# Minibinder variants against the STT4 helical domain

The starting design is a 94-residue minibinder that lays its helix, several strands and their loops against the PIK helical domain of the Saccharomyces cerevisiae phosphatidylinositol 4-kinase STT4.

Target sequence: KIEGADSNELTSDIVEATFAKDPTLAINLLQRCYSKKAEDVLVGLVAKHALMCVGSPSALDLFIKGSHLSSKKDLHATLYWAPVSPLKSINLFLPEWQGNSFILQFSIYSLESQDVNLAFFYVPQIVQCLRYDKTGYVERLILDTAKISVLFSHQIIWNMLANCYKDDEGIQEDEIKPTLDRIRER

Starting design: MVEFEYYGRRYVAIYDEEREEVSLYKIVDGERRLIGIYDLDDFILEVYHDGELIDIADLGSKDPSFIIEDEELRDIVLETTDALFKALRLIARQ

Predicted complex (target, then binder):
């Protein structure tokens, strides 16, 4: 009647009941008592009730995982979402998100919500995102920020020069150099 | 109606609640110039430049094949898109 393999795991019923009372609590509970089944239930609940979750940066990961389950209307929930950490924002520029305007724009918004001094800390990572920037969003972020911050300009240029001297296979160094040269001229 | 500045550029966005549509204008030399019309129901952004429709973007698409190769066109479309999302966040948080 009771299966011993599941005695310590969150059940779907418990997750659903907890979410109904407090979505943030249900998400925090997953972090304490992780199970794939509980995560899958929460991914579905967040996809269905995105606007209830926008105050929780940690819920964003679940929303993104379930983005194929959400209607297009739920994409507007990202307009209300609390900004995420700089590292999380940079990860949203990775290739899997390059076709999603709402995710990319949320990443830009989250980075723009940070103290500009913290953004300097991540300059190397931002420059590396140029490798995947097929739409031009990363390039535009760099250009716009450079126009309002001389220090950011200097850090970007310095990092771009360092990438030109890396001992990459010549292919990688050659691939990014035209983009870097174009940005410097702009 | 929201008016805002974004990286030194000034914009006005007008939300038509009945049509579920946002009209986006850039302020150039004191004049409003239409740069975009966004339909919240179908996620289509029409991009305007010098009074002409120059691009139509489906912001709800997950298709990564929307590469704009012309640098000048890409810059115009991206500026309009960036300003749109700033406007949408301001409207949403009213």
């Amino acid at each position: 009647k009771i299966e011993g393999a599941d005695s310590n795991e969150l059940t779907s019923d418990i997750v659903e009941a907890t979410f109904a009372k407090d979505p943030t609590l249900a998400i925090n509970l997953l972090q304490r008592c992780y199970s794939k089944k509980a995560e899958d239930v929460l991914v579905g609940l967040v996809a269905k009730h995105a606007l209830m979750c926008v105050g929780s940066p940690s819920a964003l990961d679940l929303f993104i995982k379930g983005s194929h389950l959400s209607s297009k209307k739920d994409l507007h929930a990202t307009l209300y979402w609390a900004p995420v950490s700089p590292l999380k924002s940079i990860n949203l520029f990775l290739p899997e998100w390059q076709g999603n305007s709402f995710i990319l724009q949320f990443s830009i918004y989250s980075l723009e919500s940070q103290d500009v001094n913290l953004a300097f800390f991540y300059v190397p990572q931002i420059v590396q995102c140029l490798r995947y920037d097929k739409t031009g969003y990363v390039e535009r972020l760099i250009l716009d920020t450079a126009k309002i911050s001389v220090l950011f300009s200097h850090q970007i240029i310095w990092n771009m020069l360092a990438n030109c001297y890396k001992d990459d296979e010549g292919i990688q160094e050659d691939e990014i150099k035209p983009t870097l040269d174009r940005i410097r001229e702009r | 109606m929201v008016e805002f500045e974004y990286y030194g550029r000034r914009y006005v966005a007008i939300y038509d609640e009945e049509r579920e549509e946002v009209s986006l204008y850039k302020i150039v030399d004191g004049e409003r110039r239409l740069i975009g019309i966004y339909d919240l129901d179908d996620f289509i952004l029409e991009v305007y430049h010098d009074g002409e429709l120059i691009d139509i973007a489906d912001l709800g698409s997950k298709d990564p094949s929307f590469i704009i190769e012309d640098e000048e066109l890409r810059d115009i479309v991206l500026e309009t898109t960036d300003a749109l999302f700033k406007a949408l966040r301001l409207i949403a948080r009213q």

Target residues are labeled as such, and all others are the binder's. The helix runs from a charged patch at target E139, R140 and R182 to a hydrophobic one at target L79, Y80 and F102. Y6 and Y7 hydrogen-bond to target E112, while F43 sits among target K72, K73, L75, H76 and F102. All structures and effects on binding are computed estimates, untested by experiment. Each candidate is built on the incumbent, the best design so far.

Candidate 1. Against the starting design, R9->K + Y38->Q + R74->I loses heavily on predicted affinity. Originally, R9 and R74 form salt bridges with target D144 and E139, and Y38 hydrogen-bonds to target H76. Disturbing three polar contacts at once may be too much, but the variant cannot be placed reliably on the target, so the cause stays open.

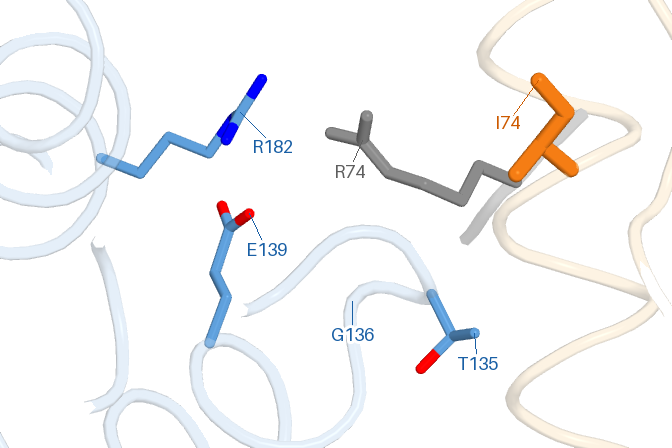
R74->I near target T135, G136, E139 and R182, with the old side chain gray, the new one orange and target residues blue. Only one of the repeated predictions is pictured each time, with dashes for its possible hydrogen bonds; the description keeps to bonds found in a majority of the models.

Candidate 2. Here L59->V + D82->V + R89->W is examined, and modeled binding is diminished. The shorter V59 only grazes target S101. On the helix, V82 trades polar bonds to target Q105 and R140 for packing on target Y137 and R140, while W89 keeps target Y109 but loses target L79. Both the lost packing and a nonpolar residue in polar surroundings could contribute.

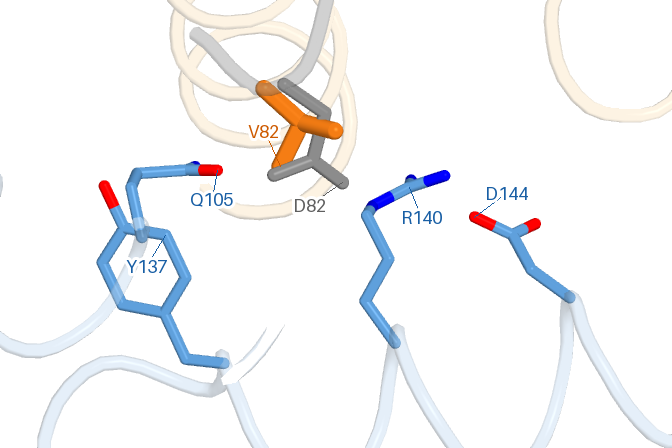
D82->V with target Q105, Y137, R140 and D144.

Candidate 3. Adding Y6->R + F43->L + E71->Y should make binding tighter. In the first strand, R6 makes a salt bridge with target E112 where tyrosine made a hydrogen bond. L43 touches the same residues as phenylalanine did. Y71 gives up salt bridges to target R182 and R186 but removes a negative charge beside target E139. No mutation can be credited alone, and all three pass into the new incumbent.

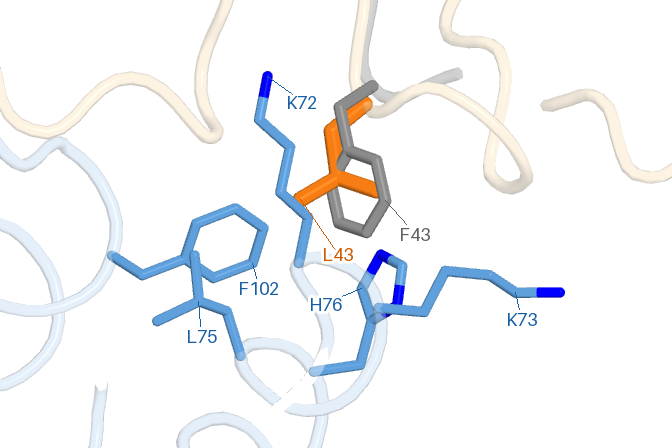
F43->L among target K72, K73, L75, H76 and F102.

Candidate 4. D63->L + R89->V is likely on par with the incumbent, which stays. Loop residue L63 settles against target G99. V89 loses arginine's contacts with target Y109 and Q105 but still packs on target L79. Since W89 lost that packing in candidate 2, it may be the more useful part of this position's job.

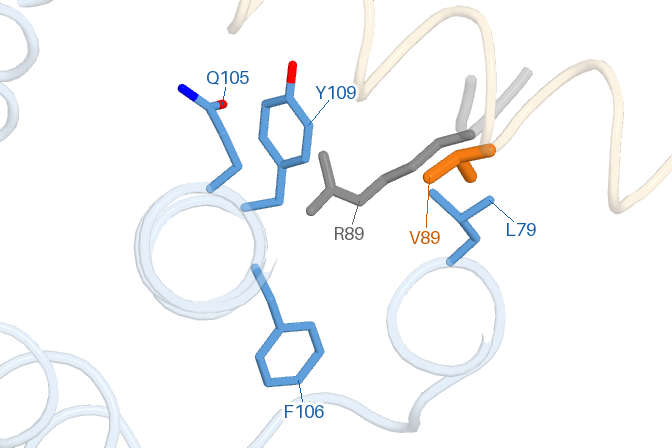
R89->V with target L79, Q105, F106 and Y109.

Candidate 5. Against the incumbent, R6->Y + D82->T ties on predicted affinity and is not kept. Y6 replaces the salt bridge to target E112 with a hydrogen bond and ring packing. T82 removes a negative charge near target D144 and hydrogen-bonds to target Q105. That exchange looks favorable, yet the pair shows no net benefit.

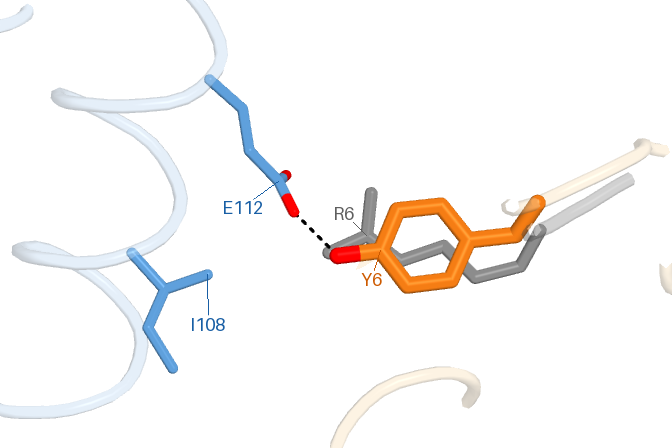
R6->Y beside target I108 and E112.

Candidate 6. With Y7->F + E52->R + D82->N, computed binding is essentially unaffected, and the incumbent stands. Lacking a hydroxyl, F7 cannot hydrogen-bond to target E112, but it packs there and on target D144 and I148, which may suffice. R52 makes no lasting target contact. N82, neutral and polar like threonine, hydrogen-bonds to target Q105.

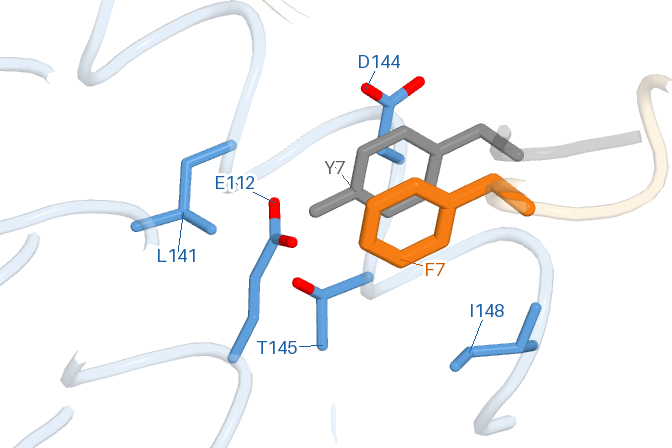
Y7->F with target E112, D144 and I148.

Candidate 7. Adding L40->Y + D63->E + D82->T should leave binding about the same. The larger Y40 reaches from its loop to target H76, E63 still only brushes target G99, and T82 hydrogen-bonds to target Q105. Losses elsewhere may offset this, including L43 against target L75 and F66 against target T135. The incumbent is unchanged.

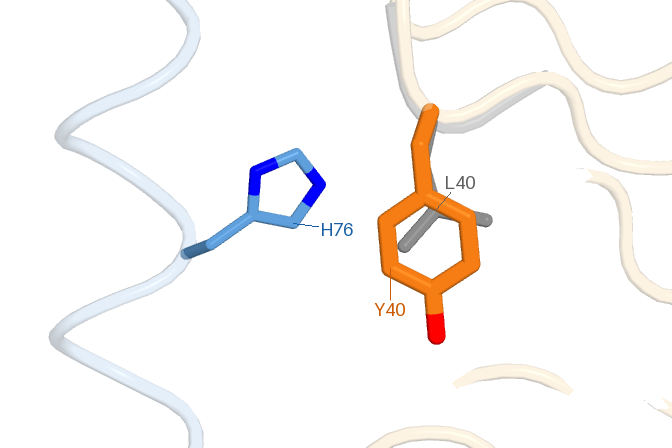
L40->Y beside target H76.

Candidate 8. R6->K + D41->Y + R74->H likely binds as well as the incumbent and is set aside. K6 preserves the salt bridge to target E112. Y41 packs on target K73 instead of pairing with its charge, and H74 exchanges the salt bridge to target E139 for a hydrogen bond to the backbone of target T135. The two lost charge pairs appear replaceable by other contacts.

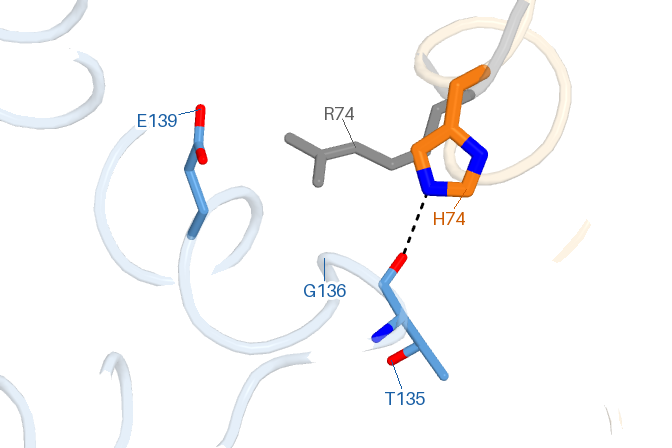
R74->H with target T135, G136 and E139.

Candidate 9. Against the incumbent, G60->L + F85->E + R93->F loses by a wide margin on predicted affinity. No dependable pose emerges, so only the old contacts offer clues. F85 lay against target L79 and F102, where burying a carboxylate should be costly. R93 hydrogen-bonded to target Y109 and the backbone of target L79 and Y80, which a phenyl ring cannot do. G60 had little contact, though leucine could strain its loop.

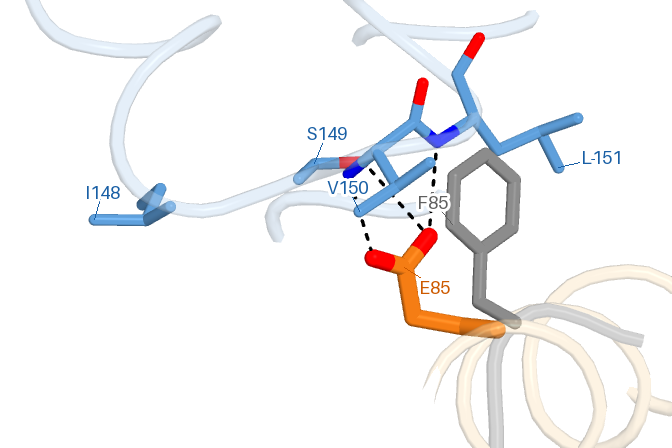
F85->E with target I148, S149, V150 and L151, the old binder laid onto the new pose.

Candidate 10. Here R6->Y + S65->P is examined, and modeled binding is enhanced. S65 had no stable contact, whereas P65 packs on target N100, S101, L104 and T135 and may also stiffen its loop. Y6 again packs on and hydrogen-bonds to target E112. Because R6->Y was part of a tie in candidate 5, proline is the likelier contributor, though it is not tested alone. Both mutations carry forward.

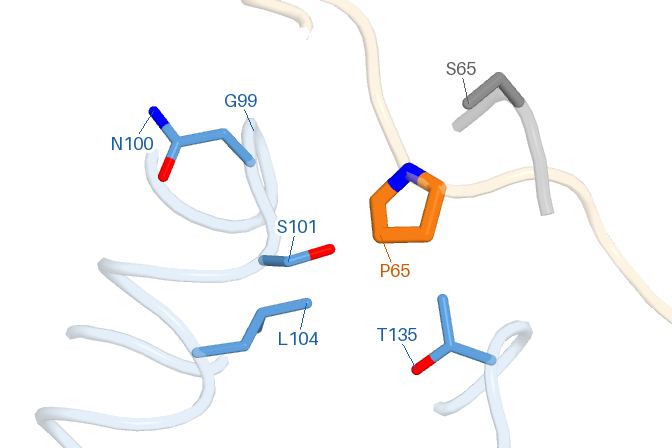
S65->P with target N100, S101, L104 and T135, the old binder laid onto the new pose.

Candidate 11. Adding D41->W + D63->Q + P64->Y should make binding weaker. W41 replaces the salt bridge to target K73 with packing, and Q63 holds no steady contact. Y64 reaches target L104, T135 and Y137, while P65 loses target N100 and L104. The tyrosine may be competing for a surface its neighbor already covers.

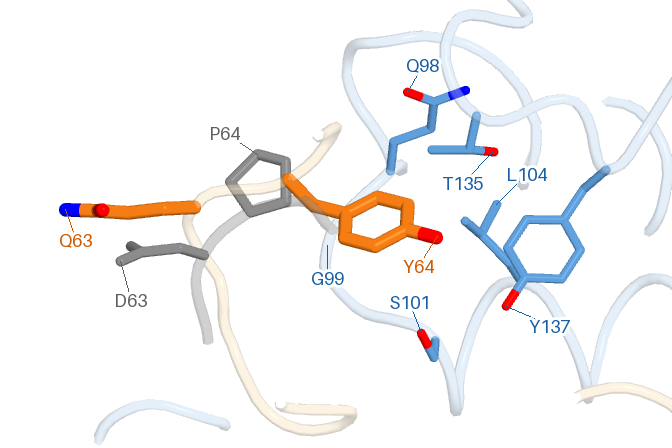
P64->Y + D63->Q with target Q98, G99, L104, T135 and Y137.

Candidate 12. Y7->R + Y71->E + T81->N is likely level with the incumbent and is not adopted. R7 forms salt bridges with target E112 and D144 but gives up target I148, and R9 loses its own bridge to target D144. E71 regains target R182 and R186 as charge partners, along with repulsion from target E139. N81, like threonine, hardly touches the target. The gains and losses plausibly cancel.

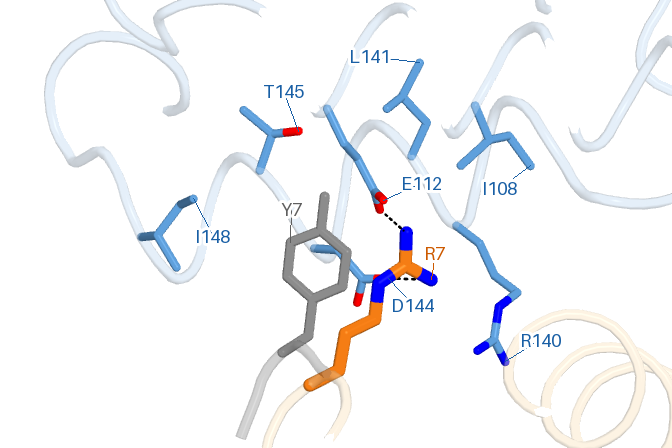
Y7->R with target E112, R140, D144 and I148.

Candidate 13. Y71->Q + T81->L ties with the incumbent on predicted affinity and does not replace it. Q71 keeps the packing on target R182 without tyrosine's hydrogen bond, suggesting that bond matters little. L81 remains at the fringe of target Q105 and Y137, so its extra hydrophobic surface finds little use.

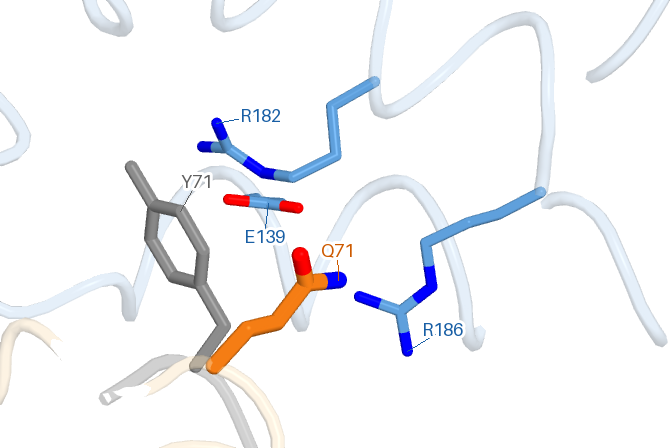
Y71->Q with target E139, R182 and R186.

Candidate 14. With Y6->L + Y71->D, computed binding is slightly diminished. L6 loses both the hydrogen bond and the packing at target E112, and Y7 stops packing there too. D71 scarcely reaches target R182, which tyrosine engaged. Leucine offers a carboxylate no polar partner and aspartate may be too short, so either could explain the small loss.

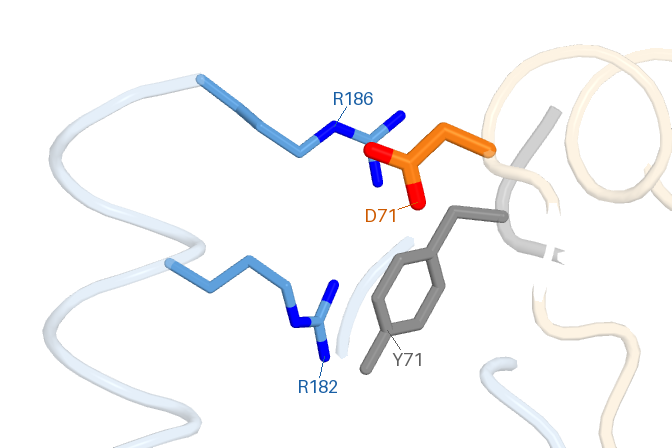
Y71->D with target R182 and R186.

Candidate 15. Adding S61->D + I67->W + F85->W should make binding much weaker. D61 remains marginal, and W67 packs on target K134 as isoleucine did. W85 keeps target L79 and Q105 but shifts from target F102 to target F106 and Y109, while L43 loses target L75. The larger ring may fit this patch poorly, although the loop mutations could share the blame.

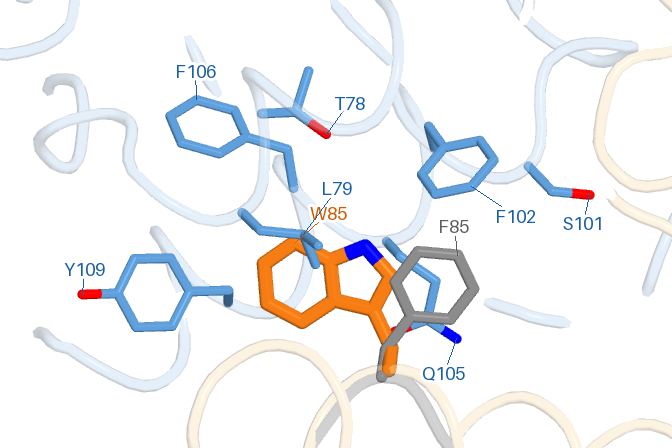
F85->W with target L79, F102, Q105, F106 and Y109.

Candidate 16. L40->Y + D63->E + D82->T likely gives a better binder than the incumbent, and all three are kept. Y40 gains packing on target H76, while E63 stays peripheral. T82 keeps the hydrogen bond to target Q105 and sheds the repulsion from target D144, and D75 takes over the salt bridge to target R140. The same set tied in candidate 7, before R6->Y + S65->P, so its benefit appears to depend on the background.

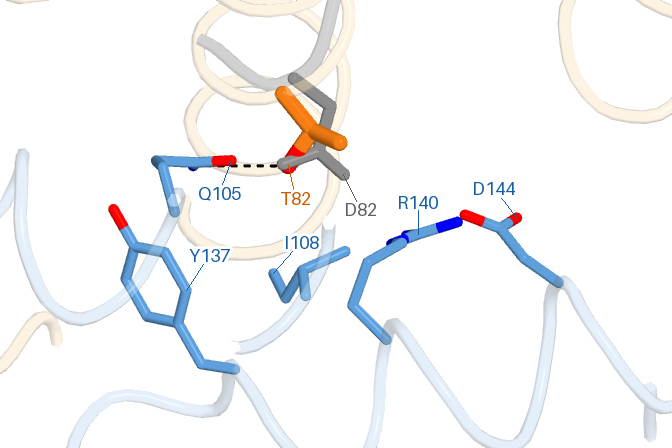
D82->T with target Q105, R140 and D144.

Candidate 16 is the best design overall and is predicted to bind far better than the start. It carries L40->Y + F43->L + D63->E + S65->P + E71->Y + D82->T, and its interface is modeled with confidence.

Final design: MVEFEYYGRRYVAIYDEEREEVSLYKIVDGERRLIGIYDYDDLILEVYHDGELIDIADLGSKEPPFIIEDYELRDIVLETTTALFKALRLIARQ

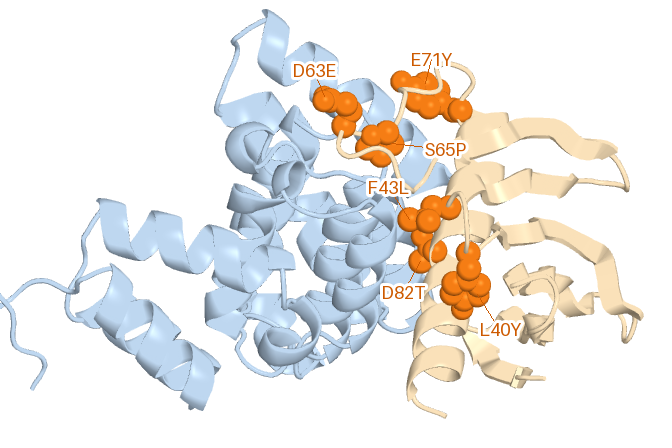
The final complex, with the target pale blue, the binder pale orange and side chains that differ from the start as orange spheres.

Because mutations come in groups, preferences at single positions are inferences. The predictions favor a hydrophobic center, with F85 on target L79 and F102, L43 on target L75 and F102, and a residue at 89 that keeps touching target L79. Around it they favor proline at 65 against target L104 and T135, tyrosines at 38 and 40 beside target H76, and a hydrogen-bond donor such as R93 by target Y109.

On the polar surfaces, they favor a donor or cation at 6 for target E112 and a small polar residue at 82, preferably threonine, for target Q105. Positions 7, 63, 71 and 81 accept varied side chains. The changes to avoid are those found in the poorer variants, chiefly charge or extra bulk at 85, nonpolar replacements at 6, 74, 82 or 93, and a large ring at 64 next to P65.